Biochemist: Let's start with the surface this binder covers: a helix with many acidic residues and the loops beside it, on an HTH araC/xylS-type domain-containing protein from Flavobacteriaceae. The sequence we have may be only one domain of it. The binder is a 63-residue minibinder.
Target sequence: MEFHVKNMVCDRCIMVVREDFESVGFTVSDIDLGTIVTKEESFSVDQKIALKSKLEGHGFQFLKSEDEIVSDKIKTALLHYINKELLSEKLSDYLKTKLHKDYGVLSKQFSKHNHVTIEKYFIKLKIEKAKQYIREDVYNFSEIAGVLGYNSLSYLSTQFKKETGVSLSEFKSNPELQRNTLDKIL
Starting binder: MTEAQRRRERHLRMARRNHRLIAELRRELGRETSEAGRRRIIDQIRFAIHLFVRATREAAAIQ

Structure prediction before any mutation:
Amino acid sequence: MEFHVKNMVCDRCIMVVREDFESVGFTVSDIDLGTIVTKEESFSVDQKIALKSKLEGHGFQFLKSEDEIVSDKIKTALLHYINKELLSEKLSDYLKTKLHKDYGVLSKQFSKHNHVTIEKYFIKLKIEKAKQYIREDVYNFSEIAGVLGYNSLSYLSTQFKKETGVSLSEFKSNPELQRNTLDKIL
Amino acid sequence: MTEAQRRRERHLRMARRNHRLIAELRRELGRETSEAGRRRIIDQIRFAIHLFVRATREAAAIQ
């Protein structure tokens, strides 16, 4: 896994940064002027928080890569798209206009960084939005499908069960499932 | 606030949201030049009107 750190400009800095990474339990396989490579392919949230705190205490900061910056912009744009409930634009056209980049470029950058497609990520957002509508209990299931741009309730139902493991009806009737959704995000 | 009042407020909030959506879709319709695009926007307006009317009706039914 690869990291970029600001202010790592001297040999002493390299030693401090290596120690910070190793102190939270990771193996540094390569370290050179602002770039750190680890053998581990993923980190926990707790490890990231601890590492960030140690680095900042020594005067270093993580840099976001261009791919991470673009990914964050795509995710933000998707949230705006689904929350504005504008059903007339294709997702690809919306993102192209908002981010001033070709969708093919955005798709490659997003997939490289996130290891899922924009389309699959957006499905997860739709399902989370469906859960919100169910909790609010204003729209029926057919209306929820329509608001979320599904062609029918059948498409929403199939996708909801695939993504959550339970039916729309099971989710609606079980307060415990509705509460535990927030816990799964963390 | 009572549970009935909370339900009523949820319906009113959705009614306001759909009212704003109808206004936005009307502006988009005014800019759309293709027949297929205009038909799609009109269908979306009809759907938003349905949601608005139903939310308003549900709110009025709650005392």
What holds the two together at the outset?

Structural biologist: Two binder helices do. On helix 1, the side chain of Arg10 hydrogen-bonds to the backbone of target Glu136, His11 and Met14 lie against target Val138, Arg17 forms a salt bridge with target Glu85, Asn18 hydrogen-bonds to target Tyr139, and Leu21 sits on target Leu86. On helix 2, Gln44 meets target Ser88, Phe47 rests on target Glu143, Gly146 and Val147, Leu51 touches target Tyr139 and Glu143, and His50 and Arg54 both engage target Glu143. One caution covers everything that follows: the structures are computed, and the verdicts on binding are derived from them, not from any measurement.

Biochemist: First round, at the His11 contact with target Val138. Can you tell me whether p.His11Tyr improves or worsens binding to the target?

Structural biologist: Improves it, by prediction, so p.His11Tyr becomes the current lead. Tyr11 still lies against target Val138, as His11 did. Elsewhere, binder Arg17 adds a salt bridge with target Glu136. A larger aromatic ring may suit Val138 better, though the contacts can't separate that from the new salt bridge.

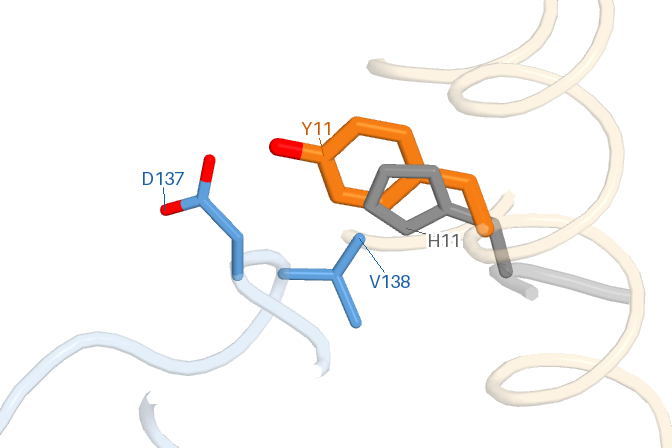
Close-up of p.His11Tyr, with the old side chain in gray, the new one in orange and the target's Asp137 and Val138 in blue. In every panel, a dashed line is a polar contact in that particular model; only those that persist from model to model count as bonds in the text.

Biochemist: Now helix 2, where Phe47 sits on target Glu143, Gly146 and Val147. Predict the outcome of p.Phe47Tyr on complex formation with the target.

Structural biologist: Complex formation is predicted to be disfavoured, and the current lead stays. Tyr47 keeps Gly146 and picks up target Leu86, but gives up Glu143 and Val147. Binder Leu51 also loses target Tyr139. The added hydroxyl probably makes the ring a poorer partner for an apolar residue like Val147.

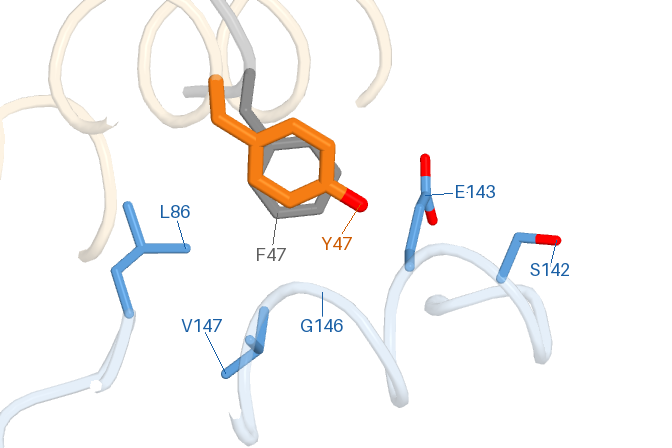
Close-up of p.Phe47Tyr, with the target's Leu86, Ser142, Glu143, Gly146 and Val147.

Biochemist: Back to helix 1. In the current lead, Asn18 makes only a marginal contact with target Tyr139. Suppose p.Asn18Gln were present. Would this binder become a poorer binder of the target?

Structural biologist: No, about as good as before, according to the model, so the mutation isn't carried forward. Gln18 hydrogen-bonds to target Glu85 instead of touching Tyr139. Binder Gln44 gains a hydrogen bond to the backbone of target Ser88, while Leu51 loses Tyr139. These gains and losses may roughly cancel; both side chains are polar and uncharged.

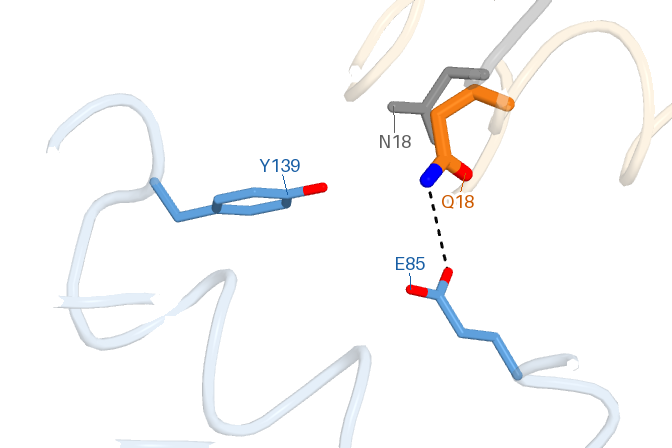
Close-up of p.Asn18Gln, with the target's Glu85 and Tyr139.

Biochemist: Position 47 again, this time with the side chain removed. Rate p.Phe47Gly as a modification to the binder's binding.

Structural biologist: Harmful, most likely, and by a large predicted margin; Phe47 stays. Gly47 has no lasting contact with the target, so Glu143, Gly146 and Val147 all lose their partner. Binder Leu51 again loses Tyr139, and a new hydrogen bond from binder Glu28 to target Ser88 doesn't make up for it. The likely reason is simply the missing apolar bulk.

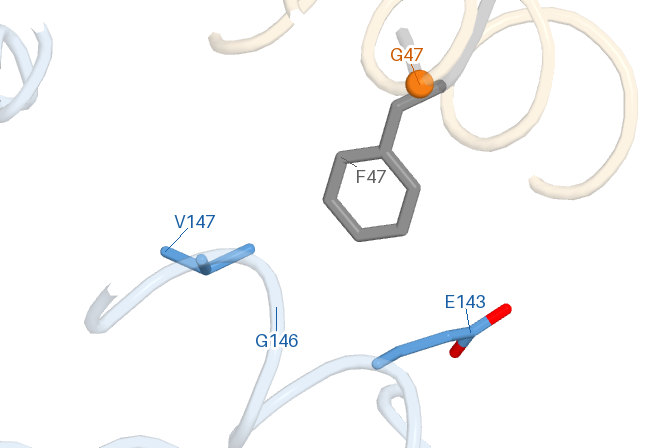
Close-up of p.Phe47Gly, with the target's Glu143, Gly146 and Val147.

Biochemist: And with a bigger ring in the same place? Can you please tell me, is the p.Phe47Trp variant better, worse, or the same as the current lead for binding the target?

Structural biologist: Worse, in the prediction, so the lead is unchanged. Trp47 holds on to target Glu143 and Gly146 and reaches Ser142, but Val147 drops out, and so does the contact between binder Leu51 and target Tyr139. Tryptophan is probably too large for a space that phenylalanine fills well.

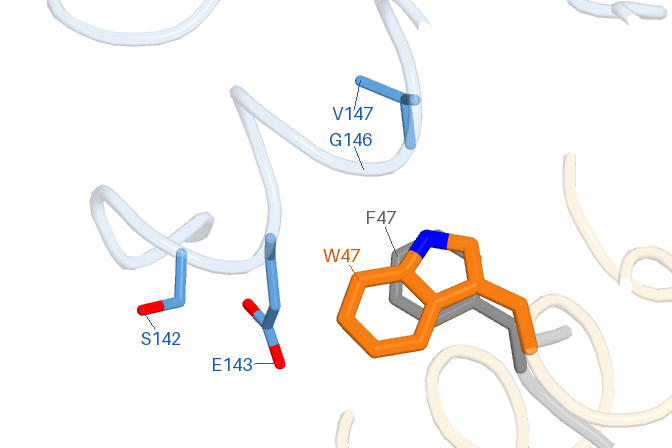
Close-up of p.Phe47Trp, with the target's Ser142, Glu143, Gly146 and Val147.

Biochemist: Next is Arg10 on helix 1, whose side chain hydrogen-bonds to the backbone of target Glu136 and also lies against that residue. Can you tell me whether p.Arg10Tyr improves or worsens binding to the target?

Structural biologist: Worsens it, with a large predicted drop, and Arg10 is kept. The model no longer places the binder with any assurance, so there are no new contacts to read. What is lost is a positive charge beside an acidic residue, which is probably part of the cause.

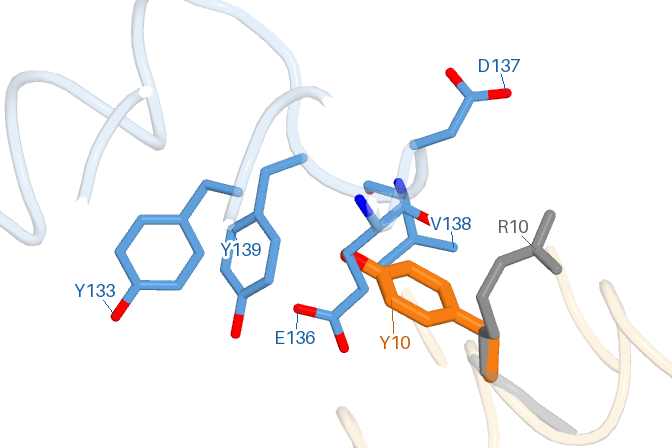
Close-up of p.Arg10Tyr laid onto the earlier design's pose, with the target's Tyr133, Glu136, Asp137, Val138 and Tyr139.

Biochemist: Arg17 is further along the same helix. In the current lead it has salt bridges with target Glu85 and Glu136 and a hydrogen bond to Tyr139. Predict the outcome of p.Arg17Tyr on complex formation with the target.

Structural biologist: Complex formation is predicted to be strongly disfavoured, so the current lead stands. Here too the model can't settle on a placement for the variant. Tyrosine is neutral and can't form a salt bridge with either glutamate, which probably accounts for much of the loss.

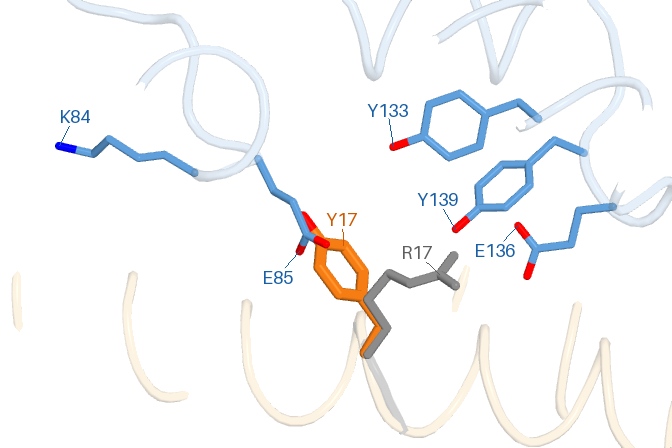
Close-up of p.Arg17Tyr laid onto the earlier design's pose, with the target's Lys84, Glu85, Tyr133, Glu136 and Tyr139.

Biochemist: Helix 2 has an arginine of its own, Arg54, which pairs with target Glu143 and hydrogen-bonds to the backbone of target Val138. Suppose p.Arg54Tyr were present. Would this binder become a poorer binder of the target?

Structural biologist: Yes, a much poorer one, the model suggests, and Arg54 remains. The predicted complex loses its definition, so the variant's own contacts are unknown. The salt bridge with Glu143 needs a positive charge, and tyrosine has none.

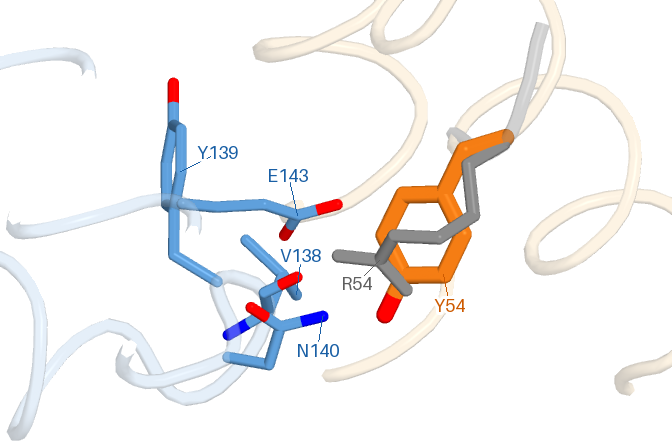
Close-up of p.Arg54Tyr laid onto the earlier design's pose, with the target's Val138, Tyr139, Asn140 and Glu143.

Biochemist: What about a flexible, unbranched side chain there? Rate p.Arg54Met as a modification to the binder's binding.

Structural biologist: Harmful, most likely, and again the predicted loss is large. The lead doesn't change. Methionine is long and flexible, yet the model still fails to find a dependable pose. With tyrosine and methionine both faring badly, the charge of Arg54 looks like the feature that matters, though that is an inference from two neutral replacements.

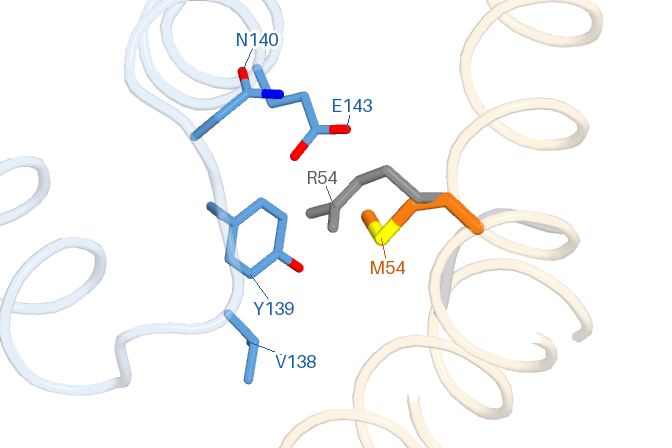
Close-up of p.Arg54Met laid onto the earlier design's pose, with the target's Val138, Tyr139, Asn140 and Glu143.

Biochemist: Return to position 11, which is now tyrosine. Can you please tell me, is the p.Tyr11Val variant better, worse, or the same as the current lead for binding the target?

Structural biologist: Worse, and by a wide predicted margin, so Tyr11 stays. Val11 still touches target Val138, and no other contact is seen to change, so the contact list doesn't explain the size of the drop. Valine is smaller and has no ring, which may be what counts.

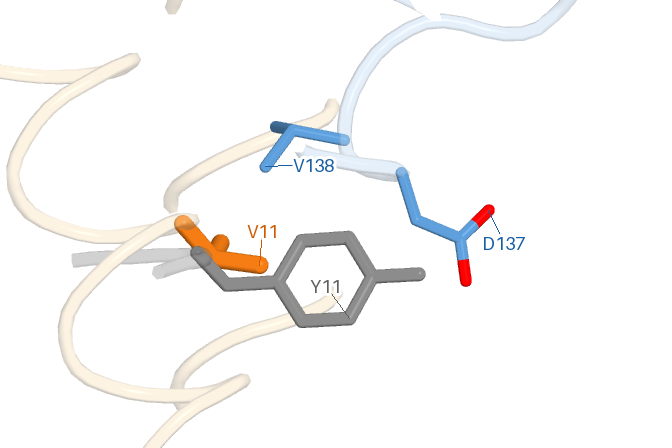
Close-up of p.Tyr11Val, with the target's Asp137 and Val138.

Biochemist: One more at position 47, a small polar residue. Can you tell me whether p.Phe47Ser improves or worsens binding to the target?

Structural biologist: Worsens it, according to the prediction, and Phe47 is retained. Ser47 makes no stable contact with the target. Around it, binder His50 loses its hydrogen bond to Glu143, Leu51 loses Tyr139, and Arg54 no longer lies against Glu143. Serine is probably too small and too polar to replace the ring. Glycine is predicted to do more damage, and the contacts don't show why.

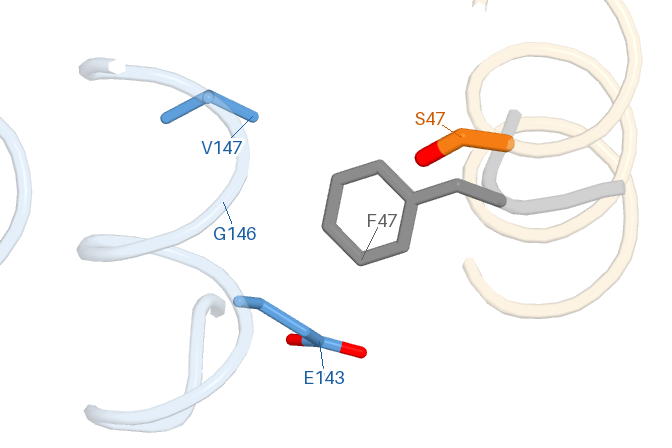
Close-up of p.Phe47Ser, with the target's Glu143, Gly146 and Val147.

Biochemist: Arg10 again, with the charge reversed. Predict the outcome of p.Arg10Glu on complex formation with the target.

Structural biologist: Complex formation is predicted to be strongly disfavoured, and the current lead is kept. The model gives no trustworthy arrangement of the two chains. Glutamate would put a negative charge next to target Glu136, where repulsion is the likely problem.

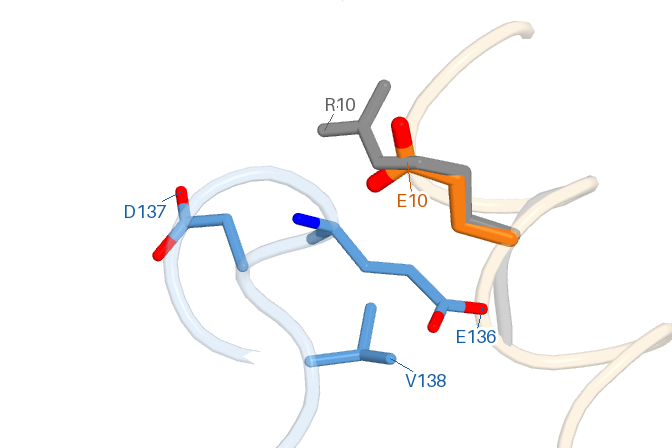
Close-up of p.Arg10Glu laid onto the earlier design's pose, with the target's Glu136, Asp137 and Val138.

Biochemist: Leu21 lies further down helix 1, against target Leu86. Suppose p.Leu21Arg were present. Would this binder become a poorer binder of the target?

Structural biologist: Yes, a far poorer one by prediction, so Leu21 stays. The modelled pose can't be relied on once arginine is there. A charged side chain is a poor match for an apolar one like Leu86, which is the probable reason.

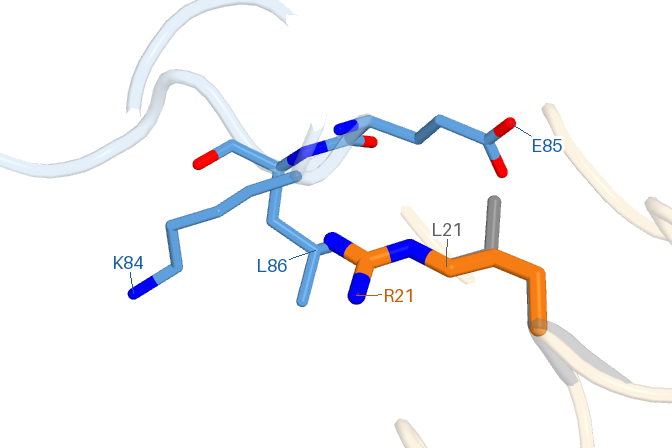
Close-up of p.Leu21Arg laid onto the earlier design's pose, with the target's Lys84, Glu85 and Leu86.

Biochemist: Met14 sits mid-helix against target Val138 and Tyr139. Rate p.Met14Leu as a modification to the binder's binding.

Structural biologist: Harmful, most likely, so the current lead keeps Met14. Leu14 touches the same two target residues, so its own contacts don't explain the predicted decline. The visible change is next door: binder Arg17 loses its salt bridge with target Glu136, which may contribute.

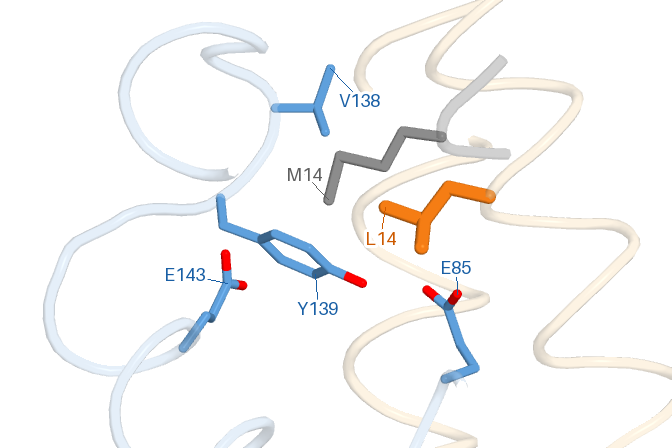
Close-up of p.Met14Leu, with the target's Glu85, Val138, Tyr139 and Glu143.

Biochemist: Leu51 on helix 2 touches target Tyr139 and Glu143. Can you please tell me, is the p.Leu51Arg variant better, worse, or the same as the current lead for binding the target?

Structural biologist: The same, as far as the model can tell, so it isn't adopted. Arg51 keeps Tyr139 and Glu143 and adds Val147. Binder Glu24 gains target Leu86, but Phe47 loses Val147 and His50 loses its hydrogen bond to Glu143. A positive charge near Glu143 is reasonable chemistry, and the losses nearby may offset it.

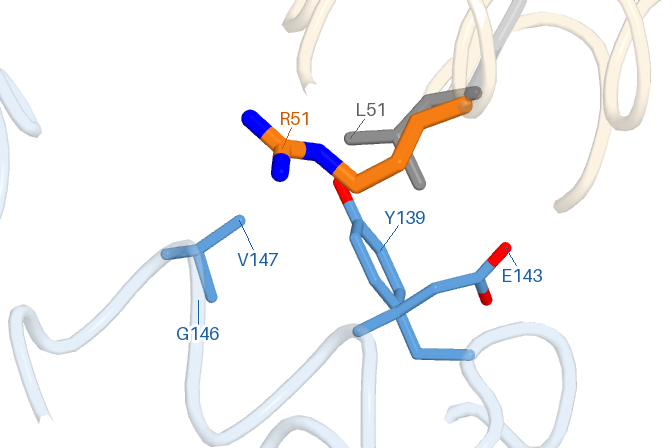
Close-up of p.Leu51Arg, with the target's Tyr139, Glu143, Gly146 and Val147.

Biochemist: Arg10 once more, now with a greasy side chain. Can you tell me whether p.Arg10Ile improves or worsens binding to the target?

Structural biologist: Worsens it, and the predicted loss is large; Arg10 stays. The binder shifts on the target, and Ile10 ends up against Val138 instead of Glu136. Met14 loses Val138, and Arg17 loses its salt bridge with Glu136. Isoleucine can't offer the charge or the hydrogen bond of arginine, which probably matters more than the apolar contact it gains.

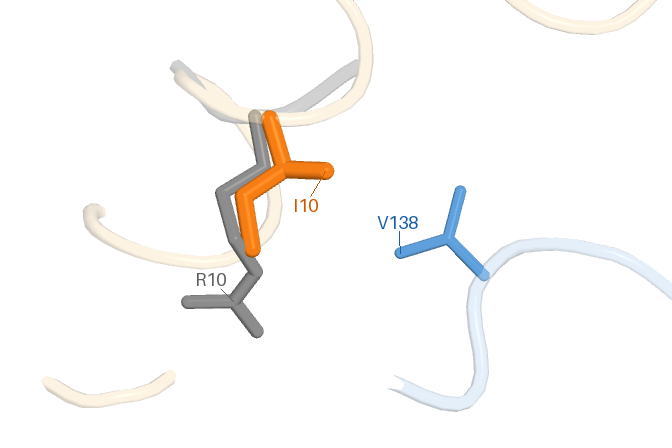
Close-up of p.Arg10Ile, with the old binder laid onto the new pose and the target's Val138.

Biochemist: Gln44 is on helix 2 and only grazes target Leu86 and Ser88 in the current lead. Predict the outcome of p.Gln44Asn on complex formation with the target.

Structural biologist: Complex formation is predicted to be favoured, and p.Gln44Asn joins p.His11Tyr in the current lead. Asn44 settles against target Leu86, where glutamine made only passing contact. The shorter amide side chain may simply fit better, but one modest contact is thin evidence for a cause.

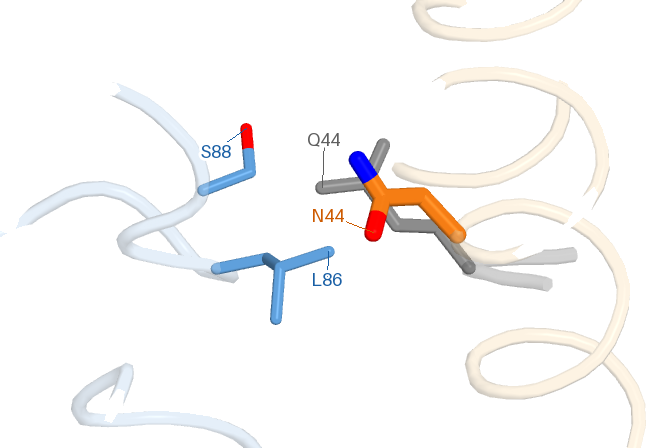
Close-up of p.Gln44Asn, with the target's Leu86 and Ser88.

Biochemist: Gly37 is also on helix 2, but has no stable contact with the target. Suppose p.Gly37Arg were present. Would this binder become a poorer binder of the target?

Structural biologist: No, about as good as before, in the model's view, and the current lead keeps Gly37. Arg37 has no lasting contact with the target either, which fits the neutral prediction.

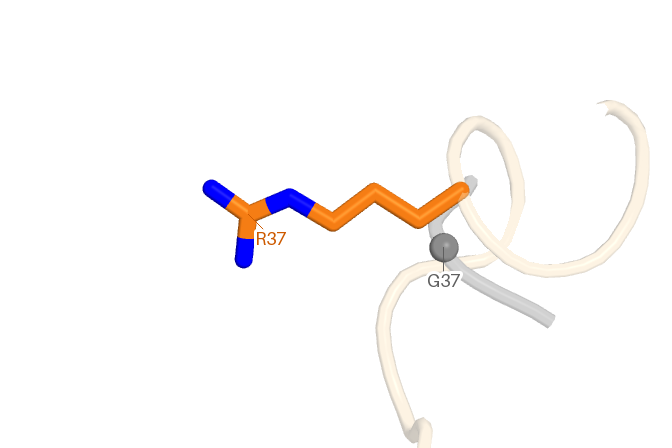
Close-up of p.Gly37Arg, with no target residue close enough to be drawn.

Biochemist: So which design is the best overall?

Structural biologist: The one carrying p.His11Tyr plus p.Gln44Asn, which is predicted to bind far better than the starting design.
Best design: MTEAQRRRERYLRMARRNHRLIAELRRELGRETSEAGRRRIIDNIRFAIHLFVRATREAAAIQ

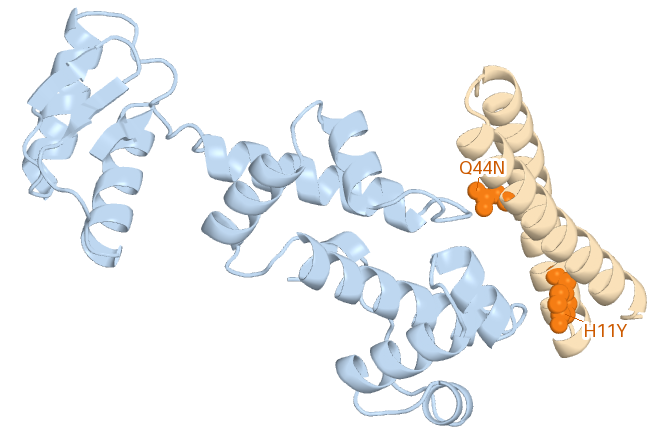
The whole complex, with the target in pale blue, the binder in pale orange and the side chains that differ from the start, Tyr11 and Asn44, as orange spheres.

Biochemist: What does this target want from a binder, then?

Structural biologist: The predictions favor positive charge where the target is acidic. Arg10 faces Glu136, Arg17 serves Glu85 and Glu136, and Arg54 pairs with Glu143. Every replacement tried at these three positions is predicted to be far worse, whether aromatic, apolar or, at Arg10, acidic.

Between those charges, the predictions favor apolar side chains of the right size. Position 47 wants phenylalanine: tyrosine, tryptophan, serine and glycine all lose Val147 and all score as worse. Leu21 should stay apolar beside Leu86, at least judging by arginine. Met14 is preferred to leucine, for reasons the contacts only hint at. Position 11 favors tyrosine over both histidine and valine, so a large aromatic ring looks like the safe choice against Val138.

Other positions are more forgiving. Asn18 and Leu51 each tolerate the one change tried, and Gly37 lies outside the contact area. Asparagine is favored over glutamine at 44, though the reason is uncertain. The things to avoid are removing an arginine that faces a glutamate, placing a charge against Leu86, and trimming, enlarging or adding polarity to the ring at 47.